# A nanobody against an ArsR family regulator

The binder covers a stretch of helices and the edge of the neighbouring strands on an ArsR family transcriptional regulator from Pseudomonas veronii. It is a nanobody, numbered sequentially along its chain. All structures and binding outcomes here are computed, and none is measured.

Target: MTDPMNPITLFKCLADDTRTKITMLVVSEGELCVCELTAALEMNQPKISRHLALLRSAGLLMDRRQGQWVYYRLNPDLPAWVTAVLKEVVDANQQWLETETKRLCAMNDRPINQAVCS

Starting binder: DVQLVESGGGLVQPGGSLRLSCAYSGSTSNILEVDWYRQAPGKERELVAGIVLNGGVGADSTNYADSVKGRFTISRDSAKNTVYLQMNSLKPEDTAVYYCNAVEMTLVSETDYWGQGTQVTVSS

At the start, the binder's CDR1 meets the target's Arg50 and Leu54. CDR2 runs from the target's Pro46 to its strand residues Asp63 through Arg65, and CDR3 extends from the Arg50 helix to the target's Lys12, Cys13 and Arg19. Every mutation is in the binder, and each design is built from and compared with the best design so far.

## The strand edge and adjoining helices

Is Val57 to Ser, in CDR2, something I'd regret ordering?

Prediction: Not really; binding is about unchanged. Valine lies against the target's Asp63, Arg64 and Arg65, with backbone hydrogen bonds to Asp63 and Arg65. The smaller serine keeps only the Asp63 bond, while the binder's Asn54 gains a backbone bond to the target's Arg56, perhaps compensating. The starting design stays.

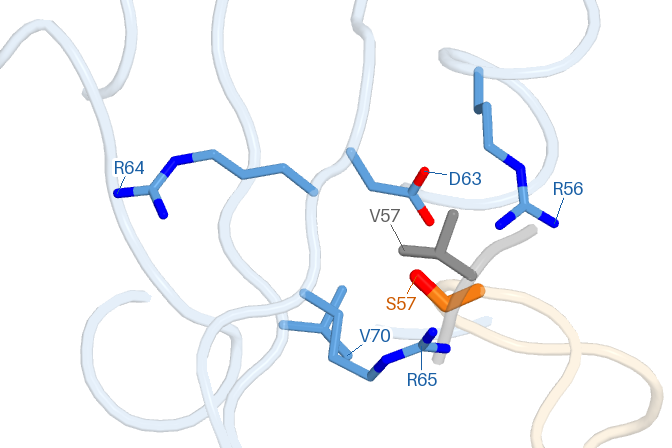
Val57 to Ser near the target's Asp63, Arg64 and Arg65, with the old side chain gray, the new one orange and target residues blue. These views use one predicted model apiece and draw its polar contacts as dashes; the discussion ignores those that don't recur across predictions.

Should I expect Leu32 to Phe, Gly56 to Lys and Leu107 to Val to leave binding intact, or change it?

Prediction: Change it, much for the worse. Before the change, Leu32 touches the target's Arg50 and Leu54, Gly56 grazes its Arg56 and Asp63, and Leu107 nestles against its Lys12, Cys13 and Arg19. Afterwards the binder cannot be placed reliably. Added bulk, added charge or shorter reach could each be responsible.

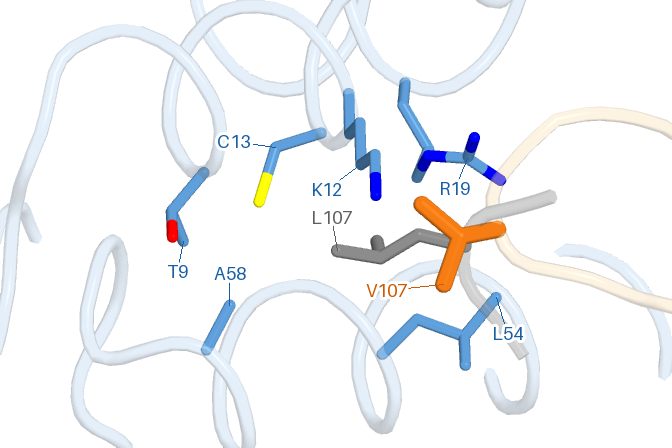
Leu107 to Val beside the target's Lys12, Cys13 and Arg19.

Do Leu32 to Ile and Val57 to Ser together impair binding?

Prediction: Yes, binding is impaired. Ile32, in CDR1, keeps leucine's contacts and adds the target's Ala53. Ser57 loses valine's packing but hydrogen-bonds to the target's Asp63 and Arg65, and nearby binder backbone gains bonds to its Arg56 and Tyr72. Serine alone is neutral, which suggests isoleucine or the pairing is at fault, though the contacts do not show why.

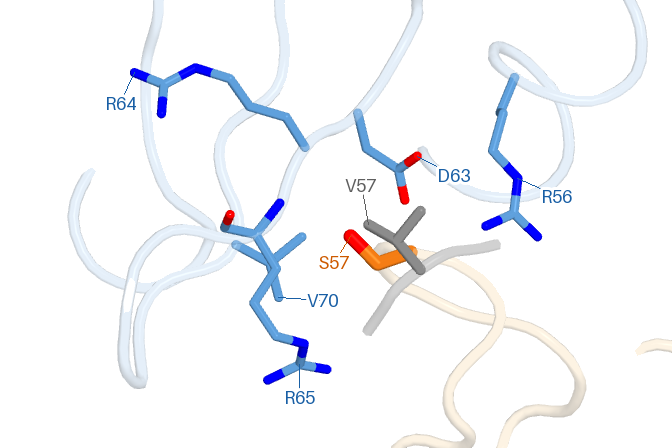
Val57 to Ser beside the target's Arg56, Asp63 and Arg65.

## CDR3 and its neighbouring loops

Would I regret ordering Thr106 to Gly?

Prediction: Probably; binding gets much worse. Threonine only brushes the target's Leu54, yet with glycine the complex has no dependable arrangement. Glycine frees the backbone, so threonine may help hold the flanking Met105 and Leu107 in position.

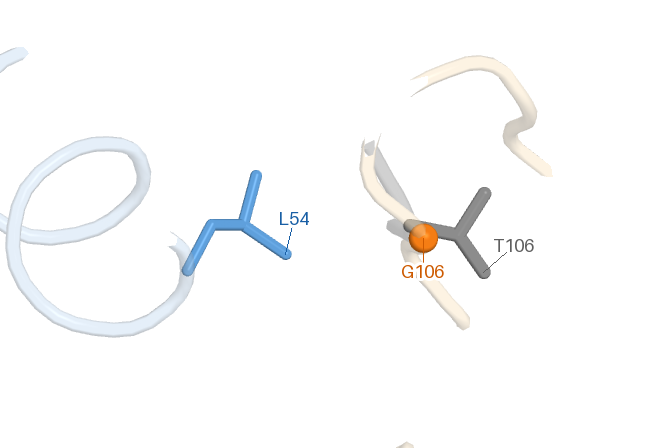
Thr106 to Gly near the target's Leu54.

Should I expect Leu32 to Val, Val57 to Ala and Leu107 to Ile to preserve binding, or change it?

Prediction: Change it, sharply for the worse. The original side chains rest against the target's Arg50 helix, its strand edge and its Cys13 patch, respectively. The replacements remain hydrophobic but are shorter or differently branched, and no convincing complex emerges. Loosening several contact patches at once may be too much.

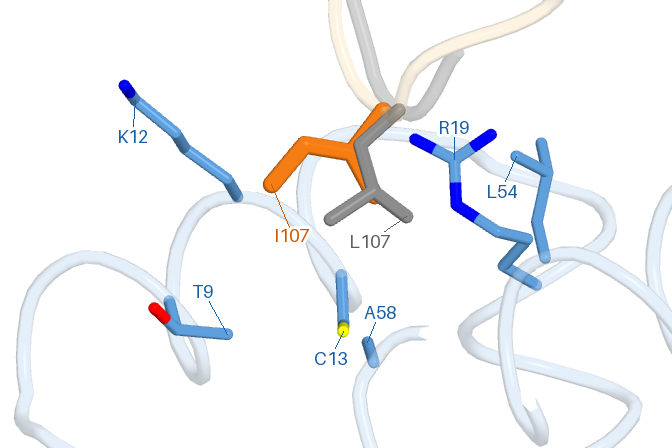
Leu107 to Ile beside the target's Lys12, Cys13 and Arg19.

Do Val52 to Thr and Leu107 to Gln impair binding?

Prediction: Yes, severely. Val52, in CDR2, sits against the target's Pro46, Ser49 and Arg50, and Leu107 against the Cys13 patch. Both replacements put polar groups where hydrocarbon makes the contact, and the binder's position becomes uncertain. Burying such groups without partners is costly, a plausible explanation at either site.

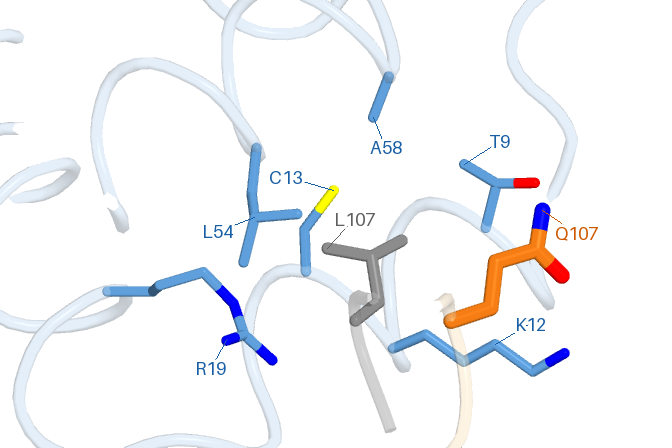
Leu107 to Gln, laid onto the earlier design's pose, near the target's Lys12, Cys13 and Arg19.

## The helix around the target's Ala53

Are Asn54 to Met and Val57 to Ser a pair I'd regret ordering?

Prediction: No, they improve binding. Asn54 hardly reaches the target's Tyr72, whereas the flexible, nonpolar methionine settles against its Ser49 and Ala53. Ser57 trades valine's packing and Arg65 bond for a further hydrogen bond to the target's Asp63. The binder's Gly58 and Ser61 also gain bonds, to the target's Asp63 and Ser49 respectively. Since serine alone is neutral, methionine probably makes the difference, possibly with serine's help. This becomes the best design so far.

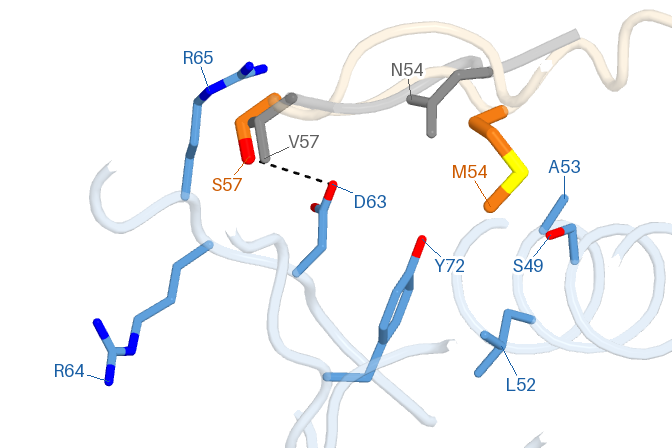
Asn54 to Met and Val57 to Ser among the target's Ser49, Ala53, Asp63 and Arg65.

Should I expect Leu32 to Phe on its own to leave binding intact, or change it?

Prediction: Change it, greatly for the worse. Leucine now lies against the target's Ala53 and Leu54, and with phenylalanine no reliable fit is found. The rigid ring is probably too bulky for this spot on the helix, which might also account for the earlier design containing it.

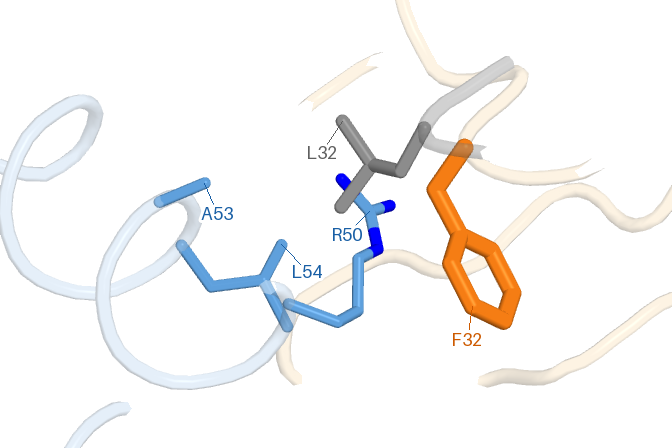
Leu32 to Phe facing the target's Arg50, Ala53 and Leu54.

## Around the target's Arg50

Do Val103 to His, Glu104 to Asp and Ser109 to Thr, all in CDR3, impair binding?

Prediction: Yes, heavily. Val103 merely skims the target's Arg50, and the other two have no stable contact with the target, yet the binder ends up without a settled position. Direct contacts do not explain this; a change in loop shape might.

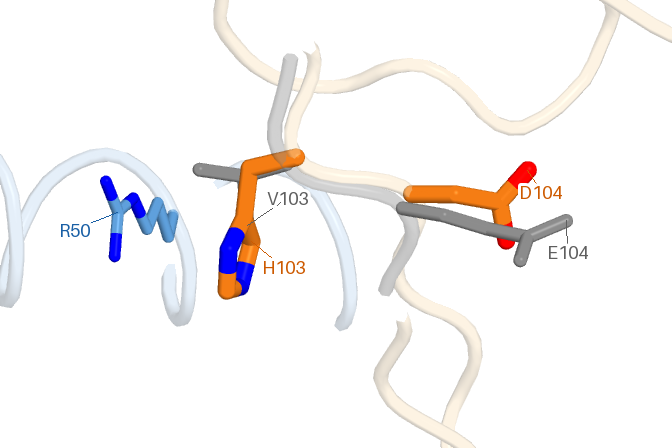
Val103 to His and Glu104 to Asp, with the target's Arg50.

Would I regret ordering Glu33 to Asp, Gly55 to Ala and Gly56 to Ser?

Prediction: Probably; binding gets worse. Asp33 keeps glutamate's salt bridge to the target's Arg50. Where the glycines scarcely touch, Ala55 adds a backbone bond to the target's Arg56, and Ser56 bonds to its Arg65 and touches its Val70. The binder's Leu32 and Val103 also gain contact with Arg50. However, its Val52 leaves Arg50 and its Met54 leaves the target's Ser49 and Ala53, and that lost packing seems to outweigh the gains.

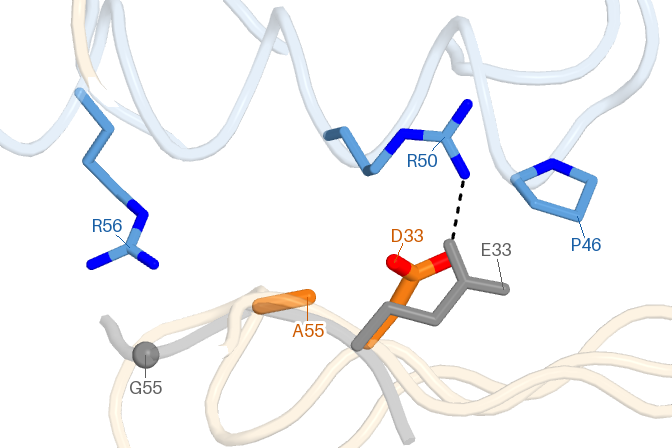
Glu33 to Asp and Gly55 to Ala, with the target's Pro46, Arg50 and Arg56.

Should I expect Glu33 to Met, Gly56 to Asp and Glu110 to Arg to preserve binding, or change it?

Prediction: Change it, much for the worse. Methionine cannot replace Glu33's polar interaction with the target's Arg50. Asp56 brings negative charge near the target's Asp63, and Arg110 brings positive charge near Arg50, at positions that had only glancing contact. Any of these could explain why no trustworthy complex forms.

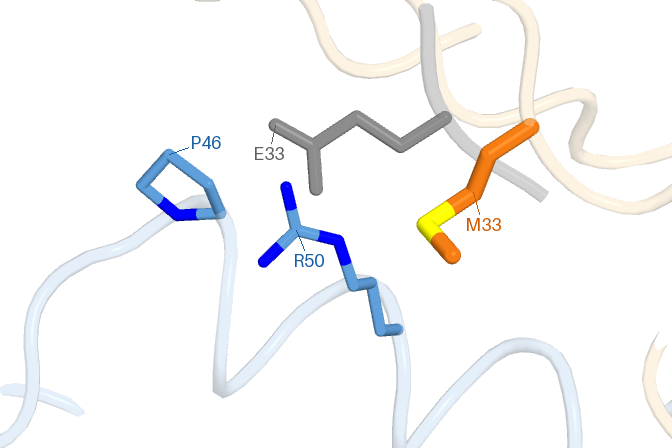
Glu33 to Met near the target's Pro46 and Arg50.

Do Met105 to Gln, Leu107 to Asp and Glu110 to Trp impair binding?

Prediction: Yes, drastically. Met105 lies across the target's Arg50, His51 and Leu54, and Leu107 covers the Cys13 patch. Both become polar while a large ring replaces the peripheral Glu110, and the binder has no clear placement. Losing the hydrophobic contacts is a likely cause, though it is not tested separately.

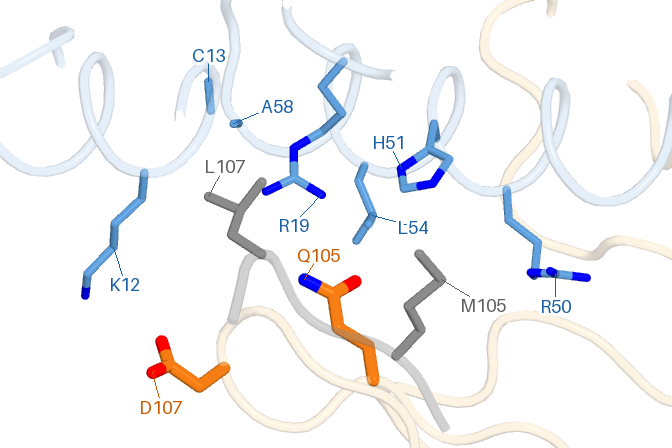
Met105 to Gln and Leu107 to Asp, laid onto the earlier design's pose, near the target's Cys13, Arg19, Arg50 and Leu54.

Are Leu32 to Ile, Glu33 to Gln and Val103 to His mutations I'd regret ordering?

Prediction: No, they improve binding. Ile32 adds the target's Arg50 to leucine's contacts with Ala53 and Leu54. Gln33 still lies against Arg50, with a hydrogen bond replacing the salt bridge, so a negative charge appears unnecessary. His103, like valine, only skims that arginine. Ile32 and His103 each appear in an earlier, weaker-ranked design, so context seems to matter and no single mutation can take the credit. All three are carried forward.

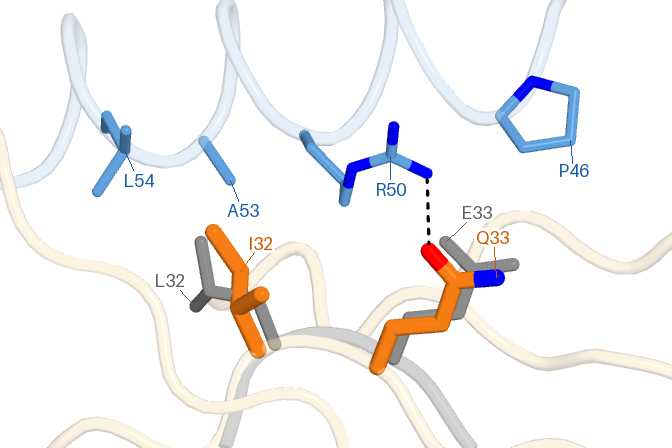
Leu32 to Ile and Glu33 to Gln against the target's Arg50, Ala53 and Leu54.

## The Cys13 patch and the central helix

Should I expect Leu107 to Phe to leave binding intact, or change it?

Prediction: Change it, for the worse. Phenylalanine keeps contact with the target's Lys12 and Cys13, and the backbone bond to its Arg19. But the ring touches the target's Ala58 instead of resting on Arg19, and the binder's Val108 loses Lys12. Leucine's shape apparently fits better.

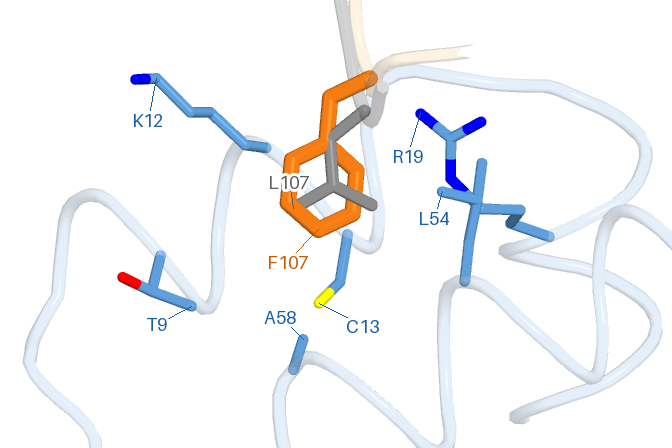
Leu107 to Phe among the target's Lys12, Cys13, Arg19 and Ala58.

Do Ile32 to Leu, His103 to Glu and Leu107 to Asp impair binding?

Prediction: Yes, greatly, leaving no credible complex. Leucine has already been accommodated against the Arg50 helix, and His103 has little target contact to lose. Asp107 is the natural suspect, although not isolated. Despite the target's nearby Lys12 and Arg19, this patch seems to favor hydrocarbon against their long stems over an opposite charge.

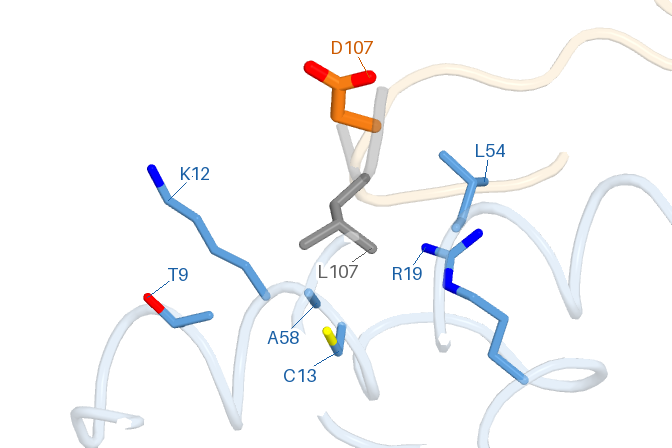
Leu107 to Asp beside the target's Lys12, Cys13 and Arg19.

Would I regret ordering His103 to Phe and Met105 to His?

Prediction: Probably; binding gets far worse. His103 just grazes the target's Arg50, while Met105 lies against its Arg50 and Leu54. With both changed, the binder cannot be positioned with confidence. A polar ring may be a poor substitute for flexible methionine, though Phe103 could also disturb the loop.

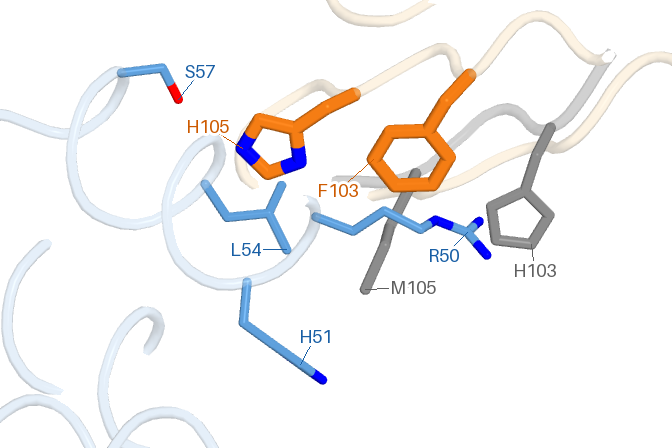
His103 to Phe and Met105 to His near the target's Arg50, His51 and Leu54.

Should I expect Met54 to Gln, Thr106 to Tyr and Leu107 to Ile to preserve binding, or change it?

Prediction: Change it, sharply for the worse. Met54 touches the target's Ser49 and Ala53 and makes a backbone bond to its Arg56. Glutamine makes that site polar, tyrosine adds bulk near the target's Leu54, and isoleucine alters the branching at the Cys13 patch. No dependable arrangement remains, and the effects cannot be separated.

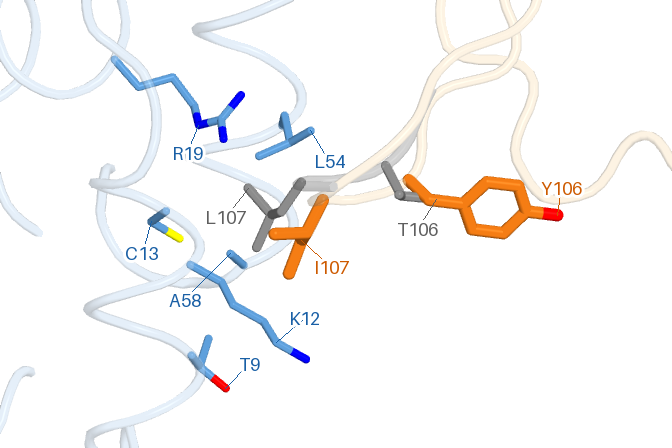
Thr106 to Tyr and Leu107 to Ile, with the target's Cys13, Arg19 and Leu54.

Does Leu53 to Phe, in CDR2, impair binding?

Prediction: No, it improves binding. Both leucine and phenylalanine make only marginal contact with the target's Ala53, so the contacts do not explain the gain. The ring may steady the loop between the binder's Val52 and Met54. The mutation is kept.

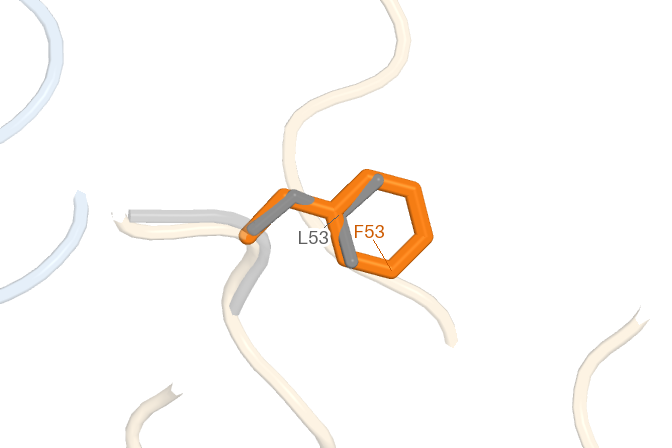
Leu53 to Phe, with no target residue close enough to be drawn.

## What this target wants

The best design overall carries Leu32 to Ile, Glu33 to Gln, Leu53 to Phe, Asn54 to Met, Val57 to Ser and Val103 to His. Its interface is modelled with confidence, and its predicted binding is far better than the starting design's.

Final binder: DVQLVESGGGLVQPGGSLRLSCAYSGSTSNIIQVDWYRQAPGKERELVAGIVFMGGSGADSTNYADSVKGRFTISRDSAKNTVYLQMNSLKPEDTAVYYCNAHEMTLVSETDYWGQGTQVTVSS

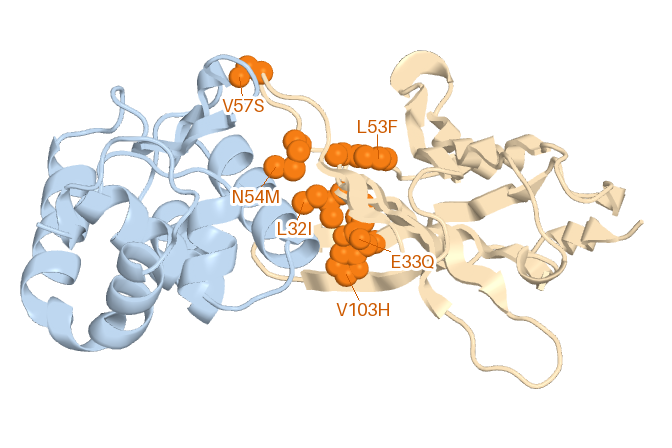
The whole final complex, with the target pale blue, the binder pale orange and side chains that differ from the start as orange spheres.

The predictions favor nonpolar, non-aromatic side chains along the target's Arg50 helix, supplied by the binder's Ile32, Val52, Met54 and Met105, with a polar partner for Arg50 itself, such as Gln33. At the target's Lys12, Cys13 and Arg19 they favor Leu107, supported by Val108. Every design that replaces this leucine fares worse, though only phenylalanine is tried alone.

At the edges, they favor small residues able to hydrogen-bond: the binder's Gly55 backbone to the target's Arg56, Ser57 to its Asp63, and Ser61 to its Gln45 and Ser49. Just off the interface, they favor the binder's Phe53 and Thr106, possibly for loop shape. They argue against phenylalanine at binder positions 32 and 107 and glycine at 106. Less directly, they warn against making the hydrophobic contacts polar or trading helix packing for extra hydrogen bonds.